# Nanobody edits against a HicB family antitoxin

The target was a HicB family antitoxin from a toxin-antitoxin system. Its site spanned strands, loops and part of a helix, with a cluster of acidic side chains beside a hydrophobic patch.

Target sequence: MNVKHYTYRVSWSPEDQEHIGLCAELPSLSWLASDPAQALAGIMQVVAEAVQDMQRNGEVVPSPIADKQYSGQFRVRVPPLVHRKLAIAAAEQGVSMNRFVSAKLAG

Starting nanobody sequence: DVQLQASGGGSVQAGGSLRLSCVASQNIFIGNLFGWYRQVPGSQRERVALIQLKIKKYAGSVEGRFTISRDNAKNSIYLQMNNLKPEDSAVYYCRAKIGGGYWGQGTQVTVSS

The predicted pose of the binder on its target:
């Protein structure tokens, strides 16, 4: 498992008054440091240790999101009122539901 | 919600030792991030120690004197404080990041010269 392919994020945390390092594939893990580079190095070290521990215990290690292939097809459940609003909006613009929703998701 | 209960504070002479304990209201795991902080009135809280998995970090002012540890079976985080100095006098707080961030109630440590 290549943990260097994991998605890391470093940001300022007003709550902690430090930089926080996070990993999308292991969202329960974080690390705090006064310097953003140290926050990144720390979360990568914590993640590497966590993956080694999971492997020793026979636990399933998440695959890097960056290494996955996505078909672009997925299913979501929305409230019936939201479904109706999308259908009406797509009809008003003269496009399919797929085209309308895709444009909304792309922002 | 996670509740954290810190205890073990008290008065001690310089050079003495204290052990702080922090008990969580739900199971804690090796992967959770825990810290000990301290605050002197009129100042910002200072992070003293941080632990996640086998990784530990200390403030420079306490390195070599303080040790953070975790006992998952007791849902507890500890701070062993040795060779205490008057400048270590503060209210000590534990903090857990278990999904969200949670603070314990403080415990007073007073070190007399």
């Amino acid at each position: 498992m290549n943990v260097k392919h994991y998605t890391y994020r470093v940001s300022w945390s007003p709550e902690d008054q430090e930089h926080i390092g996070l990993c999308a594939e292991l969202p329960s893990l974080s690390w705090l440091a006064s310097d953003p580079a140290q926050a990144l190095a720390g979360i990568m070290q914590v993640v590497a240790e966590a993956v080694q521990d999971m492997q020793r215990n026979g636990e399933v290690v998440p695959s890097p999101i960056a290494d996955k292939q996505y078909s672009g097809q997925f299913r979501v459940r929305v409230p019936p009122l939201v479904h109706r609003k999308l259908a009406i909006a797509a009809a008003e613009q003269g496009v399919s539901m797929n085209r309308f929703v895709s444009a909304k998701l792309a922002g | 919600d996670v509740q954290l209960q810190a205890s073990g504070g008290g008065s001690v002479q310089a050079g003495g030792s204290l052990r702080l304990s922090c008990v969580a209201s739900q199971n804690i795991f090796i992967g959770n991030l825990f810290g000990w902080y301290r605050q002197v009135p009129g100042s910002q809280r200072e992070r003293v120690a941080l632990i996640q998995l086998k990784i530990k970090k200390y403030a420079g002012s306490v390195e070599g004197r303080f040790t953070i540890s975790r006992d998952n079976a007791k849902n507890s985080i500890y701070l062993q404080m040795n060779n205490l100095k008057p400048e270590d006098s503060a209210v000590y707080y534990c903090r857990a990041k278990i999904g969200g961030g949670y603070w314990g109630q403080g415990t007073q440590v007073t070190v007399s010269s």

All structures and effects on binding described here came from computational prediction, and none was measured at the bench. Numbering is sequential along each chain and follows no antibody scheme. Each candidate was made by editing the best binder so far, called the reference, and was compared with it.

1. The first candidate combined L33V, K57L, R95Y and K97R. Binder L33 had rested on target S30, W31 and L32, and K57 on W31. In CDR3, R95 had formed salt bridges with target E15 and D16, and K97 with D16. Predicted affinity came out behind that of the starting design. No reliable pose emerged; the lost charge at position 95 was one possible cause among several.

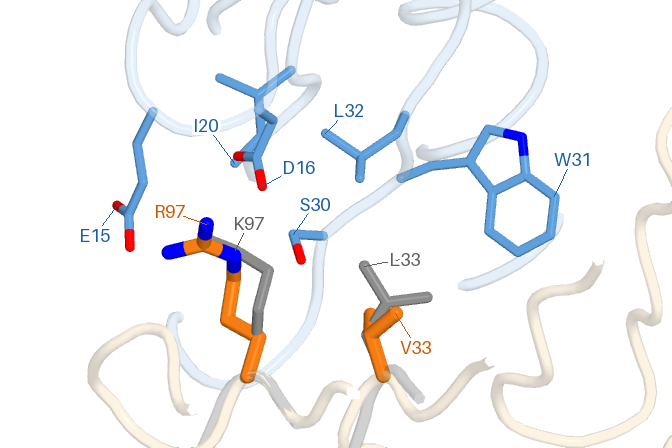
K97R and L33V overlaid on the reference pose near target E15, D16 and W31, with old side chains gray, new ones orange and target residues blue. Only one of the repeated predictions is pictured each time, with dashes for its possible hydrogen bonds; the description keeps to bonds found in a majority of the models.

2. I55E, R95F, K97A and G101D were made together. Binder I55 had lain against target W31, Q45 and V46, R95 and K97 had paired with the acidic E15/D16 loop, and G101 had grazed E15. Their computed effect was to weaken binding. The binder could not be placed with confidence, but removing two positive charges and adding two negative ones probably suited an acidic site poorly.

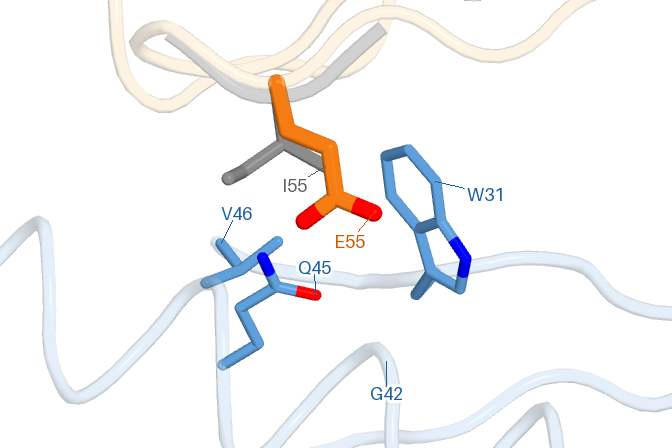
I55E overlaid on the reference pose near target W31, G42, Q45 and V46.

3. This candidate carried L50M, Q52Y, R95K and G101D. In CDR2, L50 had touched target W31 and L32, while Q52 had met L29, W31 and V46 and hydrogen-bonded to the S30 backbone. Binder R95 and G101 had faced the acidic loop. These edits weakened modelled binding to the target. The new contacts were uncertain, and no single edit could be blamed.

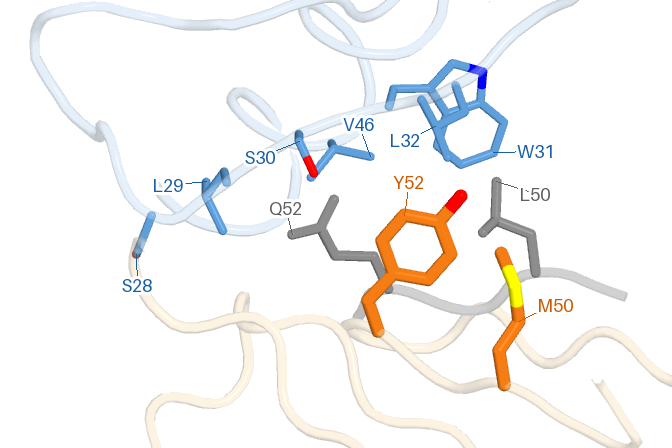
Q52Y and L50M beside target S30, W31, L32 and V46.

4. G101S added a small polar side chain in CDR3, where the glycine had only brushed target E15. Upon this edit, the complex was predicted to form less readily. No dependable pose was found, and so marginal a contact did not explain the result. The loop may have relied on glycine's backbone freedom.

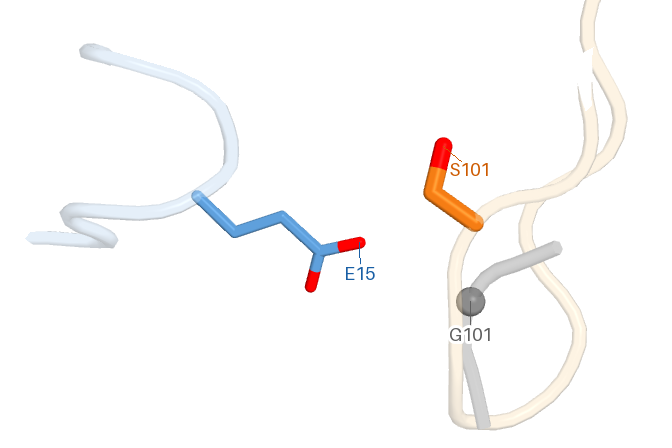
G101S beside target E15.

5. I55L moved the branch point of a CDR2 side chain that had rested on target W31, Q45 and V46. The edit seemed to leave predicted affinity higher, and this candidate became the reference. L55 kept those partners and also reached target G42, while binder K97 gained a salt bridge and G101 a backbone hydrogen bond, both to target E15. Leucine's shape probably fitted better between the tryptophan and the helix.

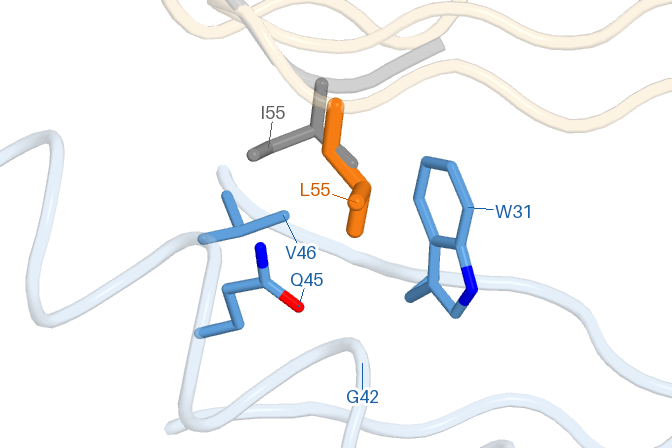
I55L among target W31, G42, Q45 and V46.

6. L55Y put an aromatic ring where leucine had contacted target W31, G42, Q45 and V46. In the model, it appeared to leave the nanobody worse at binding. Its placement was uncertain, but tyrosine may have been too bulky for the space leucine had filled.

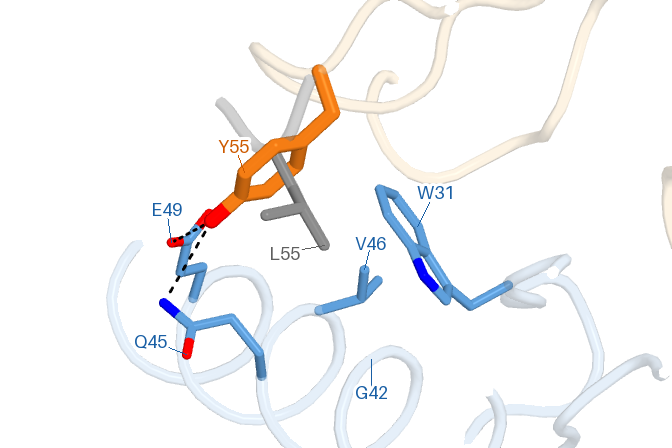
L55Y with target W31, G42, Q45, V46 and E49.

7. L50F enlarged the CDR2 residue that had sat against target W31 and L32. Set against the reference, its computed affinity came out far behind. There was no trustworthy pose to inspect. Since phenylalanine is also hydrophobic, its size and rigid shape were the likelier problem.

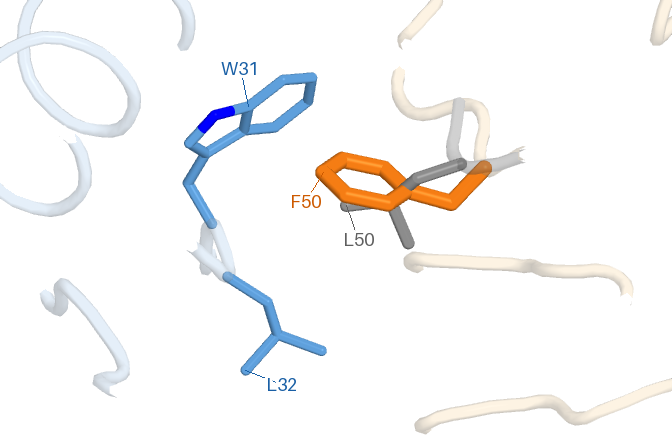
L50F beside target W31 and L32.

8. K97D reversed the charge of a CDR3 residue that had bridged to target E15 and D16 and leaned on I20. The predicted effect was to weaken binding greatly. Although the new geometry was unresolved, aspartate would be expected to turn attraction to the acidic loop into repulsion.

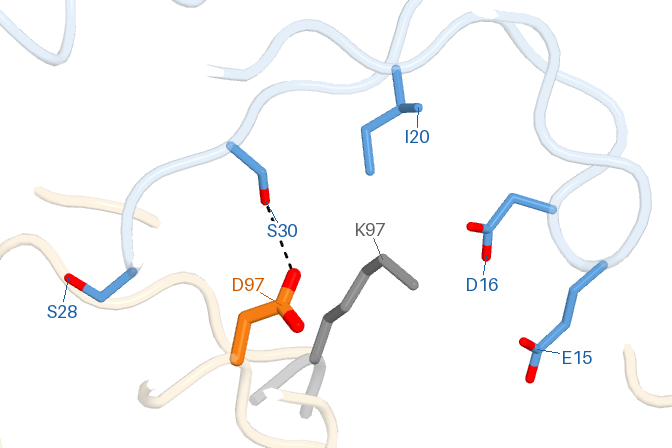
K97D with target E15, D16 and I20.

9. L55T placed a smaller, more polar residue where leucine had covered target W31, G42, Q45 and V46. This edit sharply weakened modelled binding, and no convincing pose remained. Threonine presumably gave up hydrophobic contact that this binding arrangement depended on.

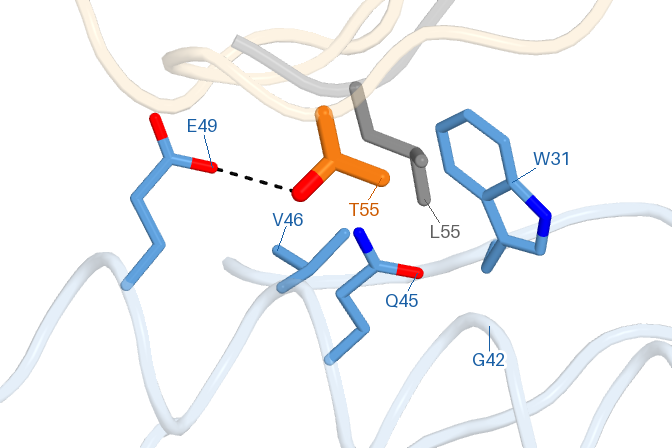
L55T near target W31, G42, Q45 and V46.

10. G31N, L50G, I51R and K97R came together. Binder G31 had skimmed target S28 and L29, and I51 had skimmed W31. Binder L50 had pressed on target W31 and L32, and K97 had paired with E15 and D16. With these edits, the complex was expected to form less readily. Its structure was uncertain; losing the leucine side chain was a plausible cause, though not tested alone.

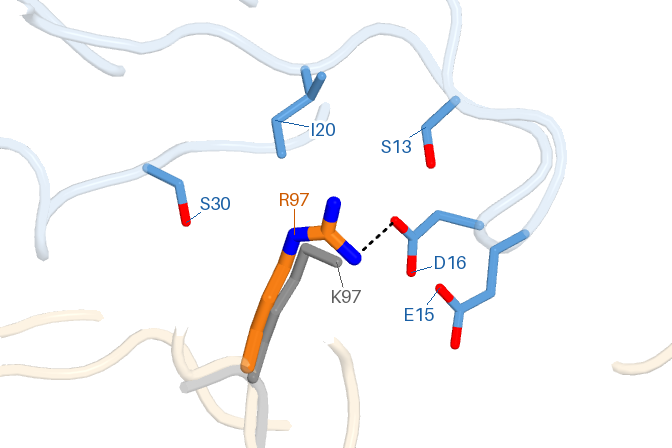
K97R with target S13, E15, D16, I20 and S30.

11. L53F changed a CDR2 leucine that had lain along the target helix at V46, E49 and A50. It seemed to leave computed affinity lower. The ring could not be located reliably, and may have fitted the helix surface less well than leucine.

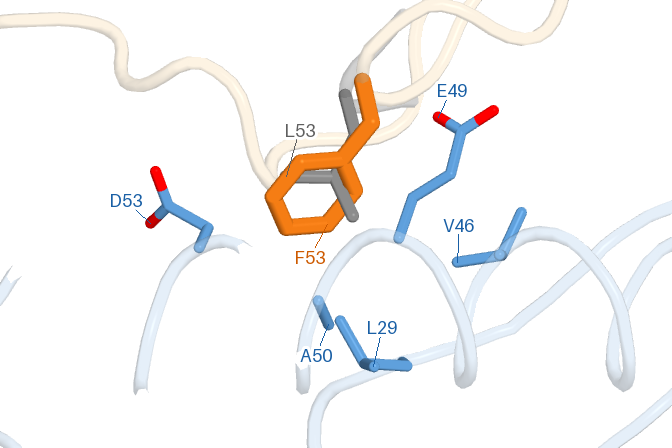
L53F near target L29, V46, E49 and A50.

12. This candidate combined Q52Y, L55T, K57Y and G100R. Binder Q52, L55 and K57 had all touched target W31, Q52 had also bonded to the S30 backbone, and G100 had been just within reach of E15. In the model, the nanobody appeared far worse at binding, with no well-defined pose. L55T had been very costly alone and might have accounted for the loss.

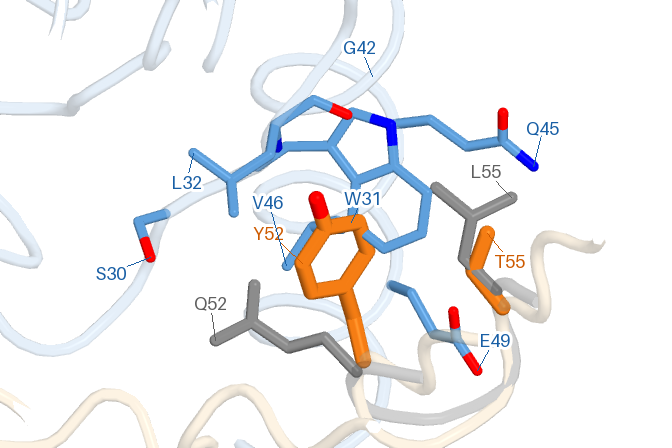
Q52Y and L55T overlaid on the reference pose near target S30, W31 and V46.

13. L33S, K54S, L55D and K56T placed short polar residues in CDR1 and CDR2. Binder L33 had contacted target W31 and L32, and K54 had met E49, partly through a backbone hydrogen bond. Binder L55 had sat between target W31 and the helix, and K56 had grazed W31. Predicted affinity came out far ahead, and this candidate became the reference, carrying all four edits forward. The pose shifted: binder S33 hydrogen-bonded to target S30 and its backbone, while framework Y37 settled against E15 and D16 and hydrogen-bonded to D16. Binder D55 only brushed target W31, and S54 and T56 had no lasting partners. Binder L50 left W31, and Q52 lost its contacts with L29 and the S30 backbone. The new polar contacts may have outweighed the lost packing, but no edit could be credited individually.

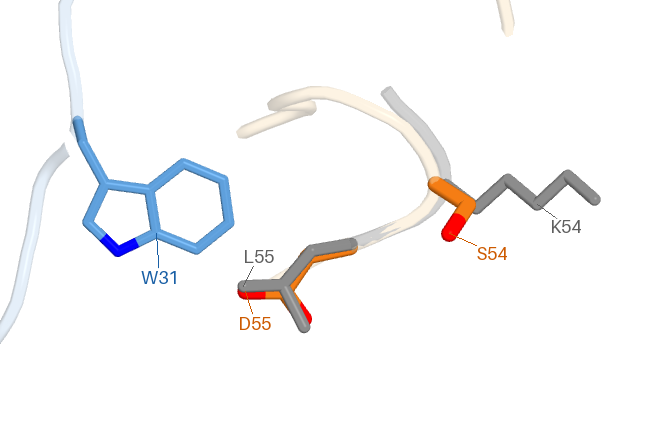
L55D and K54S near target W31, with the earlier binder overlaid on the candidate's pose.

14. G99F added a large ring in CDR3, where glycine had lightly touched target L22 and P27. Its computed effect was to leave binding about as it was, so the edit was not kept. F99 lay against both residues and formed a backbone-to-backbone hydrogen bond with P27. These added contacts did not explain the even result.

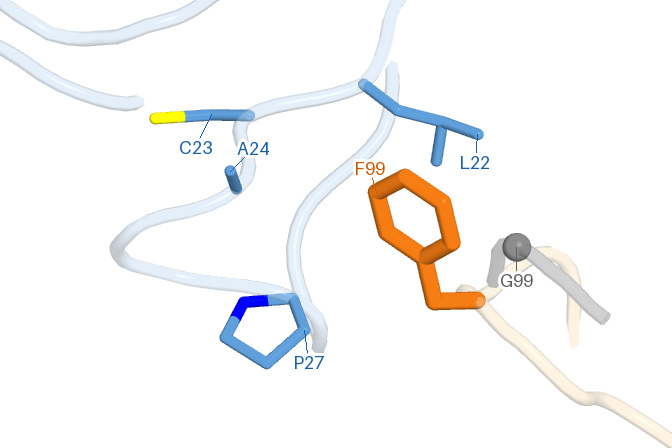
G99F with target L22, C23, A24 and P27.

15. N32P, L50M, L53K and K97Y were combined. Binder N32 had hydrogen-bonded to target S28, L50 had touched L32, L53 had rested on W31 and V46, and K97 had bridged to E15 and D16. These edits weakened predicted binding to the target. Binder P32 now met target L29, M50 kept L32, and K53 kept W31 while pairing with E49. Binder Y97 retained the contacts with target I20, L32 and S30 and hydrogen-bonded to D16. Losing the lysine's salt bridges and the bonds to S28 probably cost more than was gained, even with a new bridge from binder R95 to target D16.

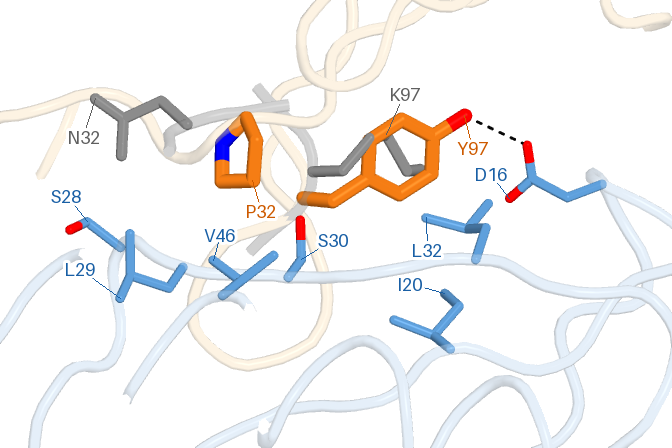
K97Y and N32P with target D16, I20, S28, L29 and L32.

16. This candidate carried S33L, Q52A, L53G and K97L. Binder S33 had bonded to target S30, Q52 had contacted W31 and L32, L53 had met W31 and V46, and K97 had paired with the acidic loop. Upon these edits, the modelled complex formed far less readily. Binder L33 lay on target S30, W31 and L32, but A52 and G53 held no stable contacts. Binder L97 kept target I20, L32 and S30 without the salt bridges, and R95 switched from E15 to D16. The likely cause was a looser hold on both the hydrophobic patch and the acidic loop.

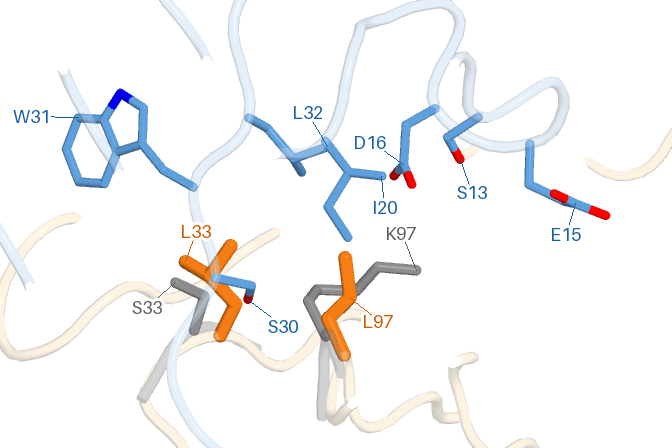
K97L and S33L with target E15, D16, I20, S30, W31 and L32.

17. Q52A alone shortened the glutamine that had lain across target W31 and L32 and hydrogen-bonded to the L32 backbone. It seemed to leave predicted affinity far lower. No reliable pose was obtained, but alanine lacks both the reach and the amide for those contacts, suggesting that Q52 anchored the binder to this strand.

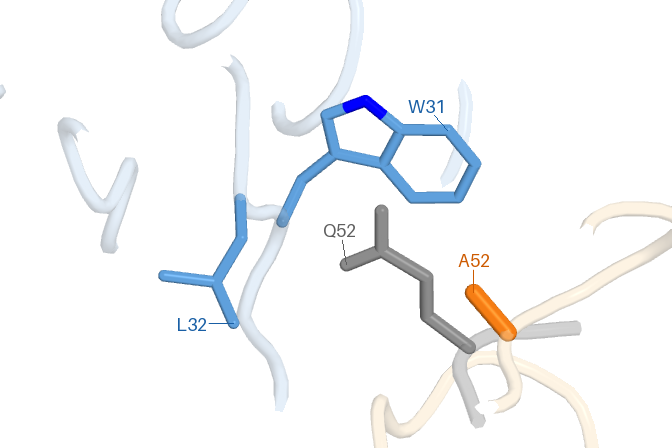
Q52A beside target W31 and L32.

The best design overall was candidate 13, which differed from the start by L33S, K54S, I55D and K56T. It was predicted to bind far better than the starting nanobody, and its interface was modelled with moderate confidence.

Final sequence: DVQLQASGGGSVQAGGSLRLSCVASQNIFIGNSFGWYRQVPGSQRERVALIQLSDTKYAGSVEGRFTISRDNAKNSIYLQMNNLKPEDSAVYYCRAKIGGGYWGQGTQVTVSS

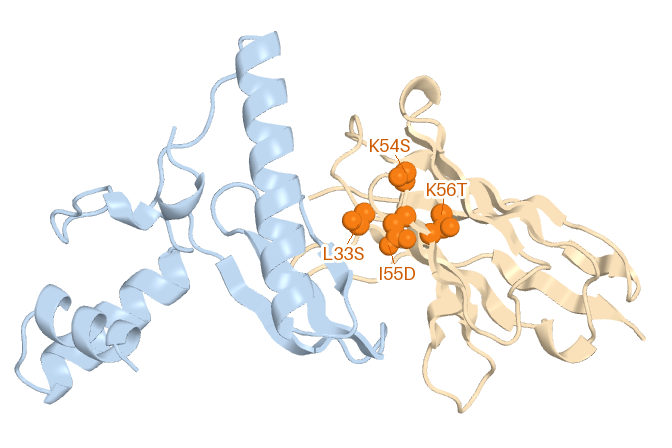
The final complex, with the target pale blue, the binder pale orange and side chains that differ from the start shown as orange spheres.

The predictions favored positive charge facing the target's acidic cluster. Binder K97 paired with target E15 and D16, R95 with E15, R47 with D16 and E18, and K57 with E18, while the framework aromatics Y37 and W103 lay against the same loop. Along target S28 to L32, they favored neutral hydrogen-bonding side chains: binder N32, S33 and Q52, the last supported by a single edit. Leucines at binder positions 50 and 53 covered target L32, W31 and V46.

The preference at binder position 55 depended on the pose: leucine did best while it sat against target W31 and the helix, whereas aspartate was accommodated once it had largely left the interface. The predictions argued against an acid at 97, truncation at 52 and, in the earlier pose, aromatic rings at 50, 53 or 55, threonine at 55 and serine at 101.